Student: The target is a Nif11 domain-containing protein from Selenomonadaceae: MALDRSAVIDEVQKLVDAPSVYEGLKAKAEVFLEAVDTPQEKSAFRTLIDEIKSDVLTIDQLISFTESADGVALFGAQRAGEYNAAAKQAKEQGEDTCICPACQAGKEILANQAAIVS

The starting binder is a nanobody, numbered sequentially along its chain: EVQLVESGGGVVQPGGSLRLSCAASGSISSVDYWYWYRQAAGIERELIATILTRSFTAYVDSVKGRFTISRDNSENTMYLQMNSLRAEDTGLYYCAAILSPDIGGPKYWGQGTLVTVSS

Folding the sequences together gives this model.
């Protein structure tokens, strides 16, 4: 289902509110939110879009990380296994993007960017 | 030849802050994944944080909320902001990097920078 402009703005707010969002991505999202309904709205959004493209983890990277010794060391064996199983199930259902809240918000923003910059 | 060089270590009081840096140089185009490890005396080196993209970070529980990992891709540099430092954070801090898209690829290591937290 395609998102309209107000729904895309809501997704940007979700990105800002994500617990582990990168400070630089959050800052660009906040600049966009301040620029809504100003002449700078579209240019701020394009800057945000370029940052999101560099920051979103793929589902394959999440699968590989949660199977790795590093993923087990950081999450613990049980949690890494849960994340790995959830990621594989999502991939079987067609997901290409990491299932964390920040990456999912980023995916929705990328998929609906025409609502802002068409 | 690839070199990783840590800097920013020092002596601080409990509750203090330090910012560590790790710069990659040599025959590389980019770093894919970055890691911070630390090693206290008599203990095996432990992984404490990773940054896989600018937005994907993970931390062990003992440093969550106090330490922040970040990266500057244009300068092939990673950082660790350490706040609310405790005596148990004392140790050698090592950066590590993987220079290929393969998360299981070989890690390159720095020589370490010493952090001492004492009153």
């Amino acid at each position: 289902m395609a998102l309209d402009r107000s729904a895309v703005i809501d997704e940007v707010q979700k990105l800002v509110d994500a617990p582990s969002v990168y400070e630089g991505l959050k800052a660009k999202a906040e600049v966009f939110l301040e620029a809504v309904d100003t002449p700078q709205e579209k240019s701020a959004f394009r800057t945000l879009i370029d940052e999101i493209k560099s920051d979103v983890l793929t589902i394959d990277q999440l699968i590989s990380f949660t199977e790795s010794a590093d993923g087990v060391a950081l999450f613990g064996a049980q949690r890494a296994g849960e994340y790995n199983a959830a990621a594989k199930q999502a991939k079987e259902q067609g997901e290409d993007t990491c299932i964390c809240p920040a990456c999912q918000a980023g995916k929705e923003i990328l998929a609906n960017q025409a609502a802002i910059v068409s | 030849e690839v070199q990783l060089v840590e800097s920013g270590g020092g002596v601080v009081q409990p509750g203090g802050s330090l910012r560590l840096s790790c710069a990659a140089s040599g025959s590389i185009s980019s770093v894919d994944y970055w890691y911070w490890y630390r090693q206290a005396a008599g203990i095996e080196r432990e992984l404490i944080a990773t940054i896989l993209t600018r937005s994907f970070t993970a931390y062990v529980d003992s440093v969550k909320g106090r330490f922040t990992i970040s990266r500057d891709n244009s300068e092939n540099t990673m950082y660790l902001q350490m706040n609310s430092l405790r005596a148990e954070d004392t140790g050698l801090y090592y950066c590590a990097a993987i220079l290929s898209p393969d998360i299981g690829g070989p890690k390159y290591w720095g020589q370490g920078t010493l952090v001492t937290v004492s009153s």

Where do they meet?

Tutor: At a mostly helical site. The binder's CDR2 loop covers the target's hydrophobic L57, F65, L74 and F75 and reaches its acidic E51 and D55. CDR1 and CDR3 work around target Q61, S64 and D70. All structures and binding outcomes here are computer predictions, not measurements.

Student: In the first round, does I103V give the target a stronger partner?

Tutor: No, a weaker one is predicted. In CDR3, I103 rests against target Q61, S64 and F65. Valine, one carbon smaller, keeps no steady contact, so it probably lacks the reach.

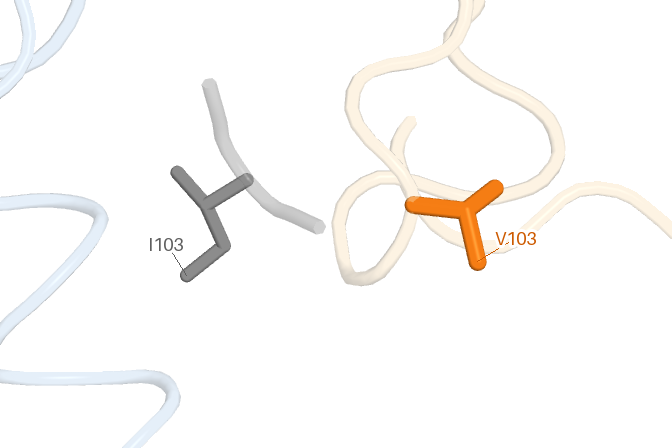
I103V, with the old side chain overlaid in gray and the new one in orange; target residues, blue in close-ups, are too distant to draw here. Dashes in these pictures mark polar contacts in a single prediction; the text counts only contacts that most of the models share.

Student: Is Y35G+I103L a gain, a loss or neutral for binding?

Tutor: A predicted loss. Binder Y35 lies against target D70, and glycine removes that ring, while leucine reshapes the side chain facing target Q61, S64 and F65. The variant cannot be placed reliably, and neither mutation can be blamed alone.

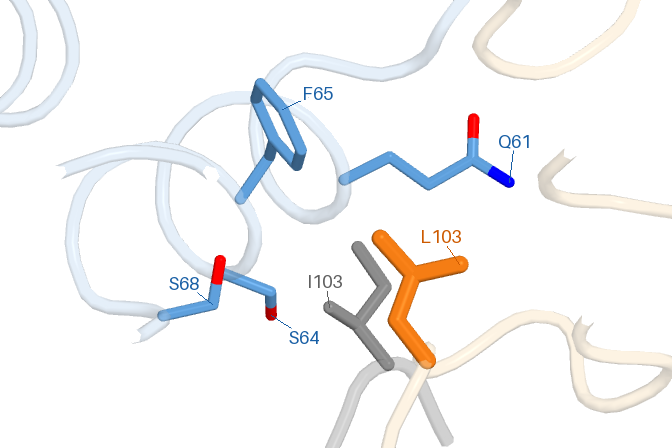
I103L with target Q61, S64, F65 and S68.

Student: What is the expected outcome of T57P?

Tutor: Probably diminished binding. T57 in CDR2 has no steady target contact, and the variant's placement is uncertain. Proline restricts the backbone and removes its amide hydrogen, which may disturb the loop.

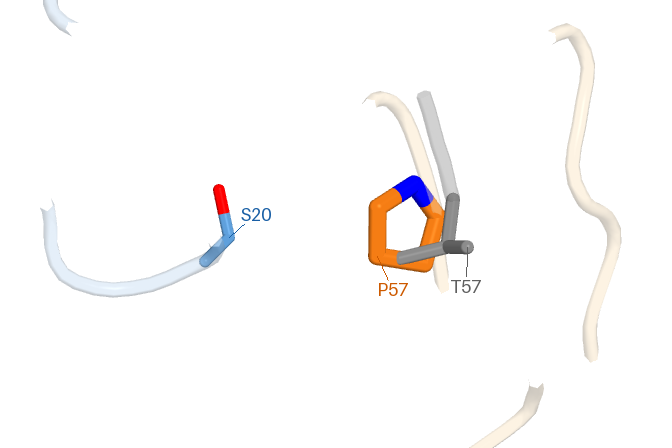
T57P beside target S20.

Student: How does S55I+G104N affect binding strength?

Tutor: Predicted strength increases greatly, and this becomes the working design. Binder S55 hydrogen-bonds to target D55. Isoleucine instead nestles among target L25, D55, V56, L57, A102 and C103, and pairs backbone to backbone with target Y22. In CDR3, N104 adds a hydrogen bond to target S64 where glycine offers no lasting contact. Filling a largely hydrophobic pocket plausibly helps, but the two mutations share the credit.

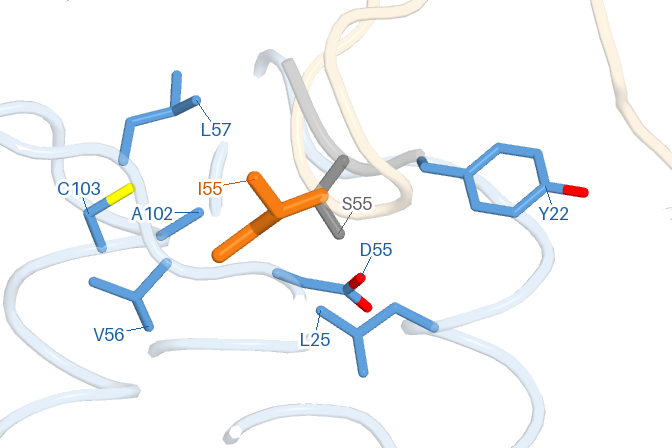
S55I among target Y22, L25, D55, V56, L57, A102 and C103.

Student: I'm thinking about T57I. Worth it?

Tutor: Probably not; binding is predicted to fall. Binder T57 now makes two hydrogen bonds to the backbone of target S20. Isoleucine keeps the backbone pairing and touches target S20, V21 and Y22, but lacks the hydroxyl for the other bond. The added packing apparently cannot compensate.

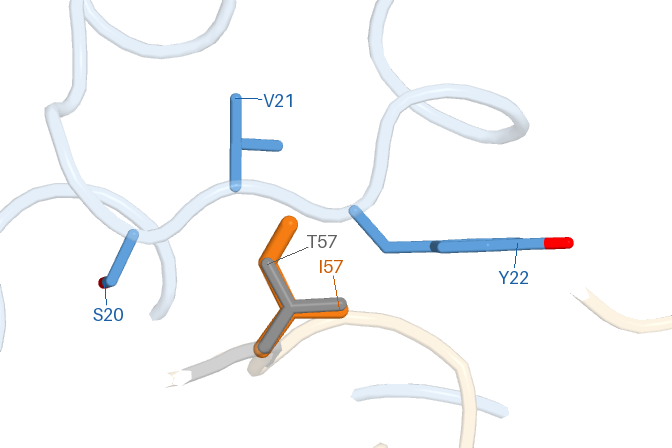
T57I with target S20, V21 and Y22.

Student: Does T53K+L99V make a stronger partner than the working design?

Tutor: Yes, a stronger one is predicted, and both mutations carry forward. In CDR2, T53 hydrogen-bonds to the backbone of target D55. Lysine gives that up but lies along target D55 and L57, and its charge may suit this acidic area. Binder position 99 has no steady contact before or after, though an indirect contribution remains possible.

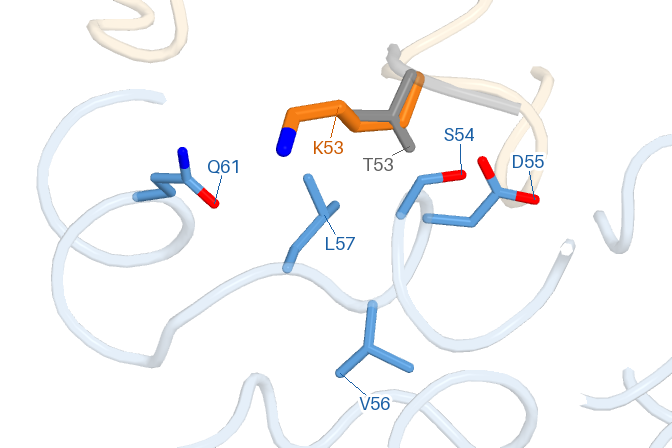
T53K with target S54, D55, V56, L57 and Q61.

Student: Label A58L as gain, loss or neutral.

Tutor: A predicted gain, so it joins the working design. In CDR2, A58 reaches only target L74, whereas leucine spans target F65, L74 and F75, probably covering that hydrophobic patch better. Nearby, binder F56 picks up target L57, C100 and A102, although binder L52 and I55 shed some contacts.

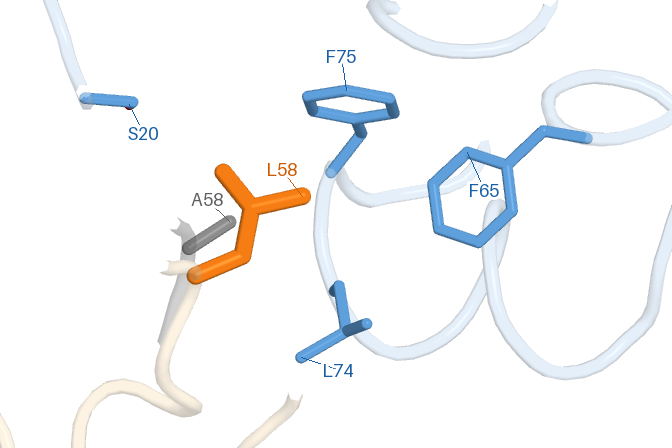
A58L with target S20, F65, L74 and F75.

Student: What should I expect from Y35H+I55H?

Tutor: Much diminished binding is expected. Binder H35 only grazes target D70, which tyrosine rests against. H55 hydrogen-bonds to the target backbone at D55 and L57 but loses isoleucine's contacts with L25, A102 and C103. Polar bonds seem a poor trade for that packing, though either mutation could contribute.

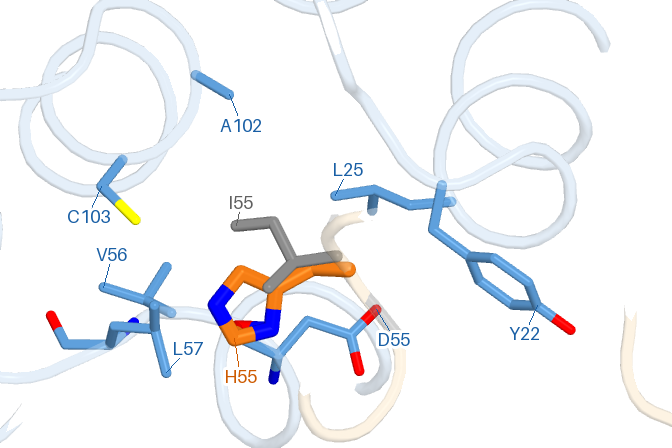
I55H with target residues including L25, D55, L57, A102 and C103.

Student: Identify the impact of I55L+Y59L on binding.

Tutor: Computed binding strength drops sharply. Leucine at binder position 55 keeps the backbone bond to target Y22 but exchanges target L25 and A102 for V56 and L57. Binder position 59 merely brushes target L74 either way. This suggests that the pocket is sensitive to branching, although Y59L may have its own cost.

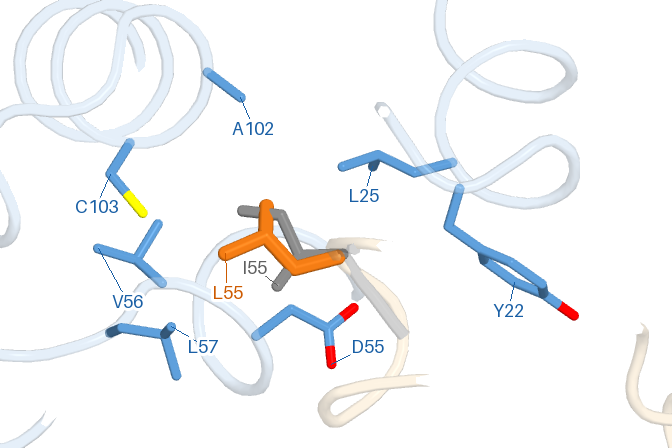
I55L with target residues including Y22, L25, V56, L57 and A102.

Student: Is L52W worth making?

Tutor: Probably not; weaker binding is predicted. L52 in CDR2 touches target F65, and tryptophan adds target L57. However, binder F56 loses target A102 and C103, and binder I103 loses target F65. The bulky ring may displace its neighbours.

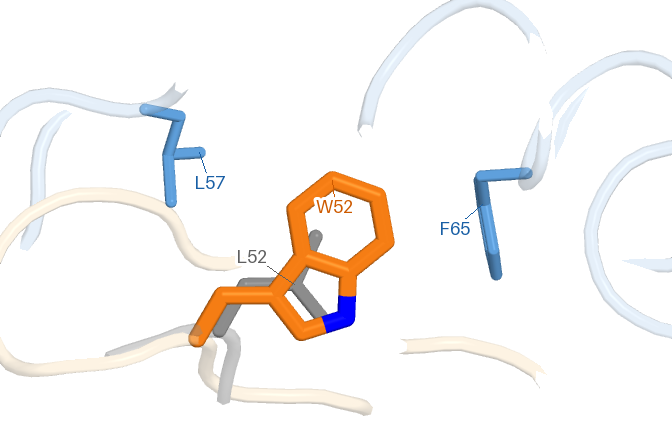
L52W with target L57 and F65.

Student: Would Y35R+I51Y give the target a stronger partner?

Tutor: No, a far weaker one is predicted. Binder R35 replaces tyrosine's packing on target D70 with a salt bridge, while binder position 51 touches target Y22 either way. Elsewhere, binder K53, R54 and T57 lose their packing against target D55, E51 and Y22, respectively. A disturbed CDR2 may outweigh the new charge pair.

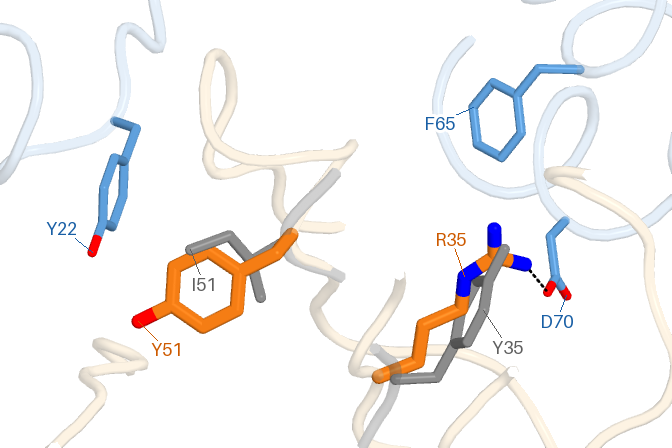
Y35R+I51Y with target Y22, F65 and D70.

Student: Gain, loss or neutral for F56W+Y59W?

Tutor: A predicted loss. Binder F56 sits against target S20, L57, C100, A102 and C103. Tryptophan leaves the last two for target L62, F75 and Y83, so the larger ring seems to need a different seat. Binder position 59 still only skims target L74, and binder N104 loses its bond to the target S64 backbone.

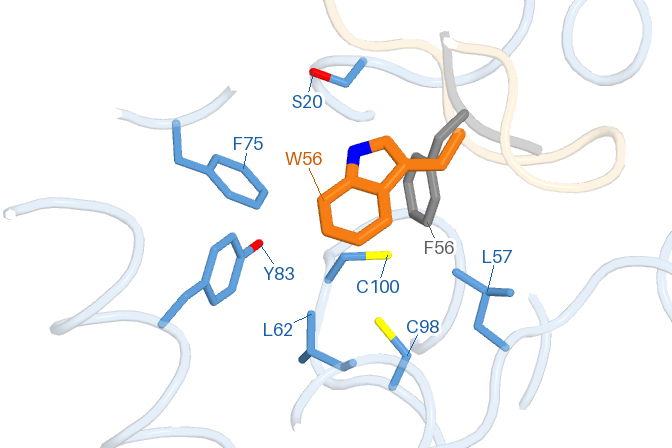
F56W with target S20, L57, L62, F75, Y83, C98 and C100.

Student: What is the expected outcome of K53T+I55A?

Tutor: A large fall in binding is expected. Threonine undoes the lysine lying along target D55 and L57, and alanine removes most of the side chain that reaches target L25, A102 and C103. No dependable arrangement emerges, so an underfilled pocket is only an inference.

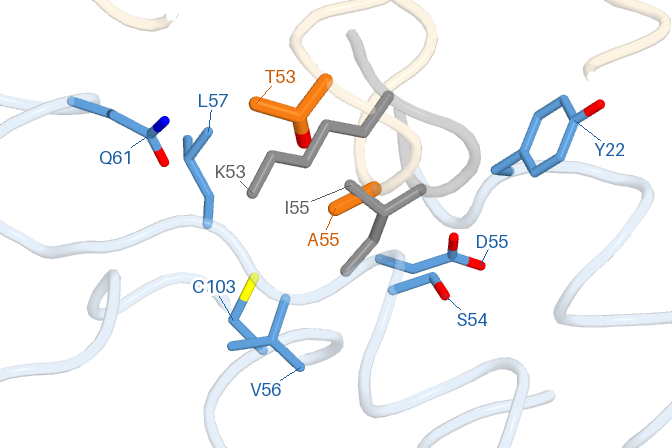
K53T+I55A with target residues including Y22, D55, L57 and C103.

Student: What does I55S+N104G do to binding strength?

Tutor: It decreases greatly in the prediction. Both positions return to their starting residues. Binder S55 hydrogen-bonds to the target backbone at Y22 and D55 but supplies none of isoleucine's packing, and G104 lets go of target S64. The pair evidently still matters in the working design.

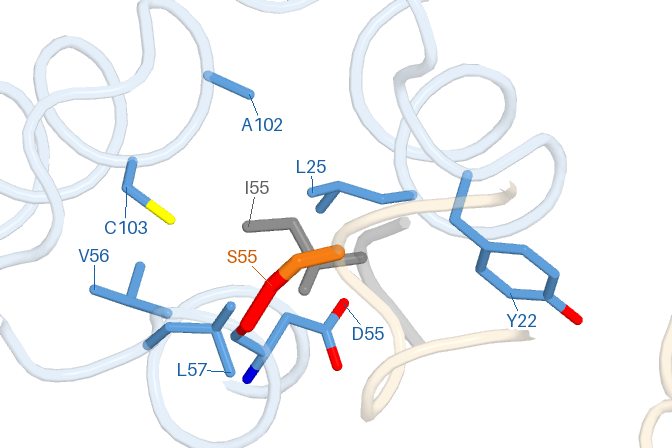
I55S with target residues including Y22, L25, D55 and A102.

Student: How about I55L+N104H? Worth a round?

Tutor: Probably not; binding is predicted to fall steeply. Leucine again misses target L25 and A102. Histidine stays against target S64 but lacks asparagine's hydrogen bond to its backbone. Either loss could matter.

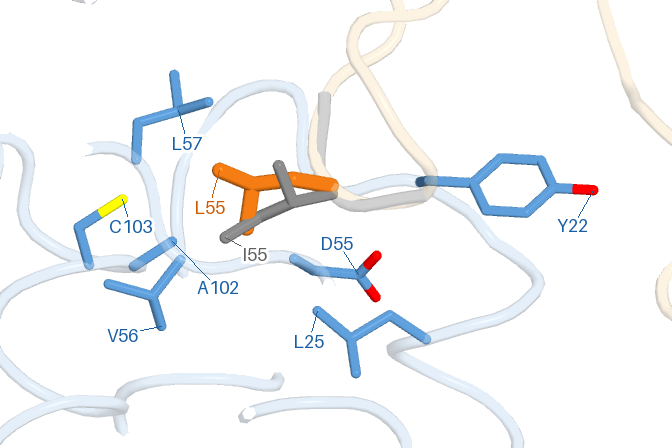
I55L with target residues including L25, D55, A102 and C103.

Student: Is K53N+R54L a stronger partner than the working design?

Tutor: No, it is modelled as far weaker. Binder N53 adds hydrogen bonds to the target backbone at S54 and D55. Binder L54 keeps target Y22 but loses arginine's contact with target E51 and backbone bond to target D55. Removing two positive charges beside these acidic residues is a plausible cause.

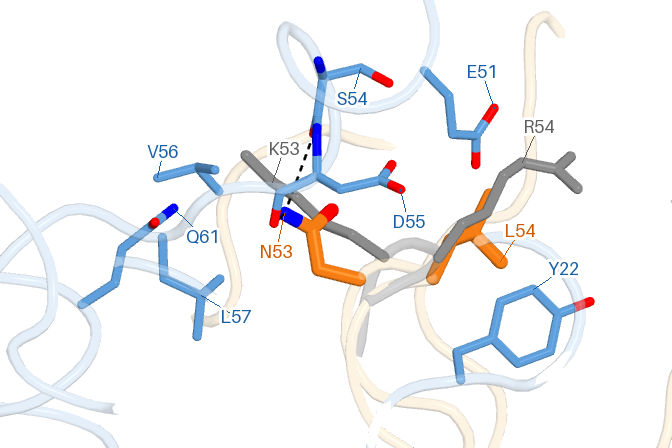
K53N+R54L with target residues including Y22, E51, S54, D55 and L57.

Student: Is Y33H+I55L a gain, a loss or neutral?

Tutor: A predicted loss. In CDR1, Y33 hydrogen-bonds to target Q61, while the shorter histidine holds no steady contact. Leucine once more loses target L25 and A102. That recurring pattern casts suspicion on I55L, although it again comes with another mutation.

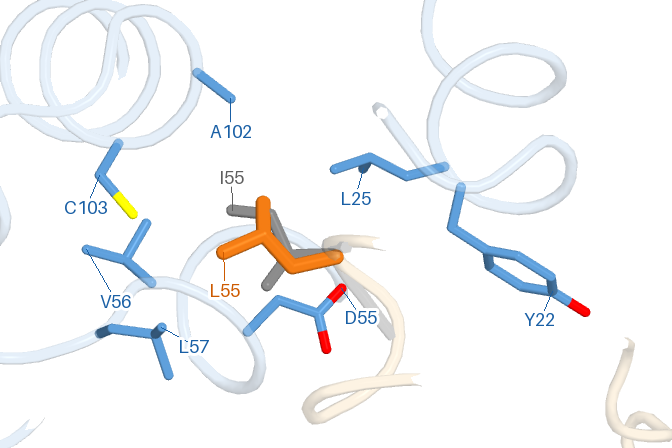
I55L with target residues including Y22, L25, A102 and C103.

Student: What binding outcome is expected for I55R?

Tutor: Much weaker binding is predicted. Arginine puts a long, charged side chain where isoleucine meets target L25, A102 and C103. Despite target D55 nearby, it probably fits that pocket poorly, though the variant's placement is too uncertain to show how.

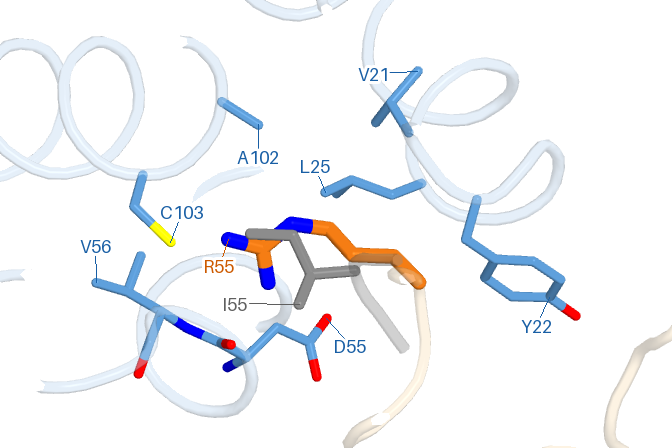
I55R overlaid on the earlier design's pose, with target V21, Y22, L25, D55, V56, A102 and C103.

Student: How does T50F+L58W change binding strength?

Tutor: Computed strength decreases greatly. In CDR2, phenylalanine trades threonine's contact with target L74 for F65 and D70. Tryptophan keeps target L74 and bonds to the target A73 backbone but leaves F65 and F75. Binder Y33 and Y37 also lose their hydrogen bonds to target Q61 and D70, suggesting that the two large rings crowd the interface.

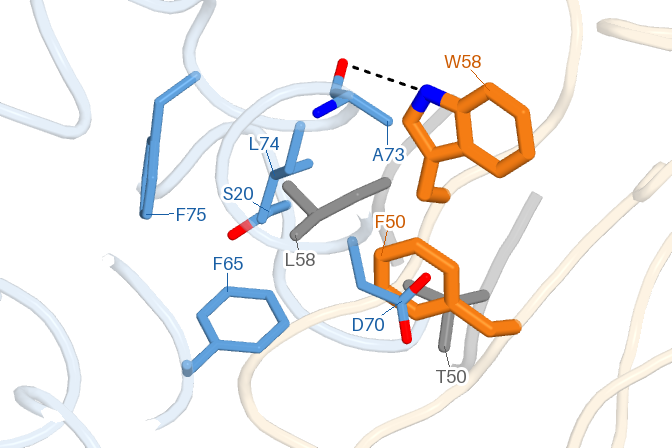
T50F+L58W with target S20, F65, D70, A73, L74 and F75.

Student: Which design is best overall?

Tutor: The one carrying T53K+S55I+A58L+L99V+G104N, predicted to bind far better than the start, with a confidently modelled interface: EVQLVESGGGVVQPGGSLRLSCAASGSISSVDYWYWYRQAAGIERELIATILKRIFTLYVDSVKGRFTISRDNSENTMYLQMNSLRAEDTGLYYCAAIVSPDINGPKYWGQGTLVTVSS

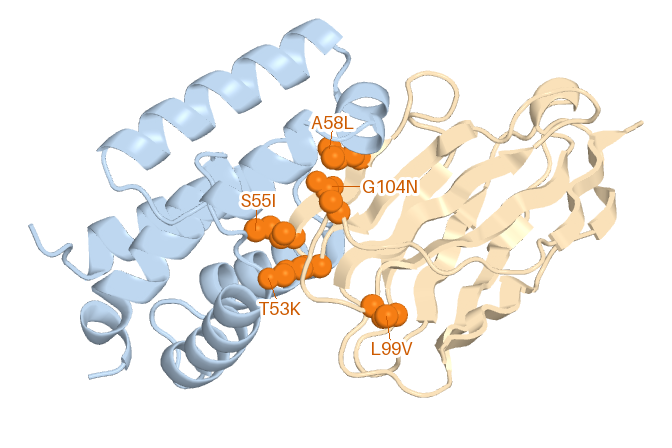
The final complex, with the target pale blue, the binder pale orange and the side chains that differ from the start as orange spheres.

Student: So what does this target want from a binder?

Tutor: The predictions favor a closely fitted, largely hydrophobic CDR2. That means isoleucine at binder position 55 against target L25, A102 and C103, phenylalanine beside it at 56, and leucines at 52 and 58 on the patch around target F65. They also favor positive side chains at binder 53 and 54, near target E51 and D55, and threonine at 57, whose backbone pairs with target S20.

Around that core, they favor keeping binder Y33 bonded to target Q61, binder I103 reaching target F65, binder N104 bonded to target S64, and binder Y35, Y37 and K107 around target D70.

They disfavor extra aromatic bulk in CDR2, proline at binder 57, a shorter side chain at 103, and small, polar, charged or differently branched replacements at 55. Many of these preferences come from paired mutations, so each position's share remains uncertain.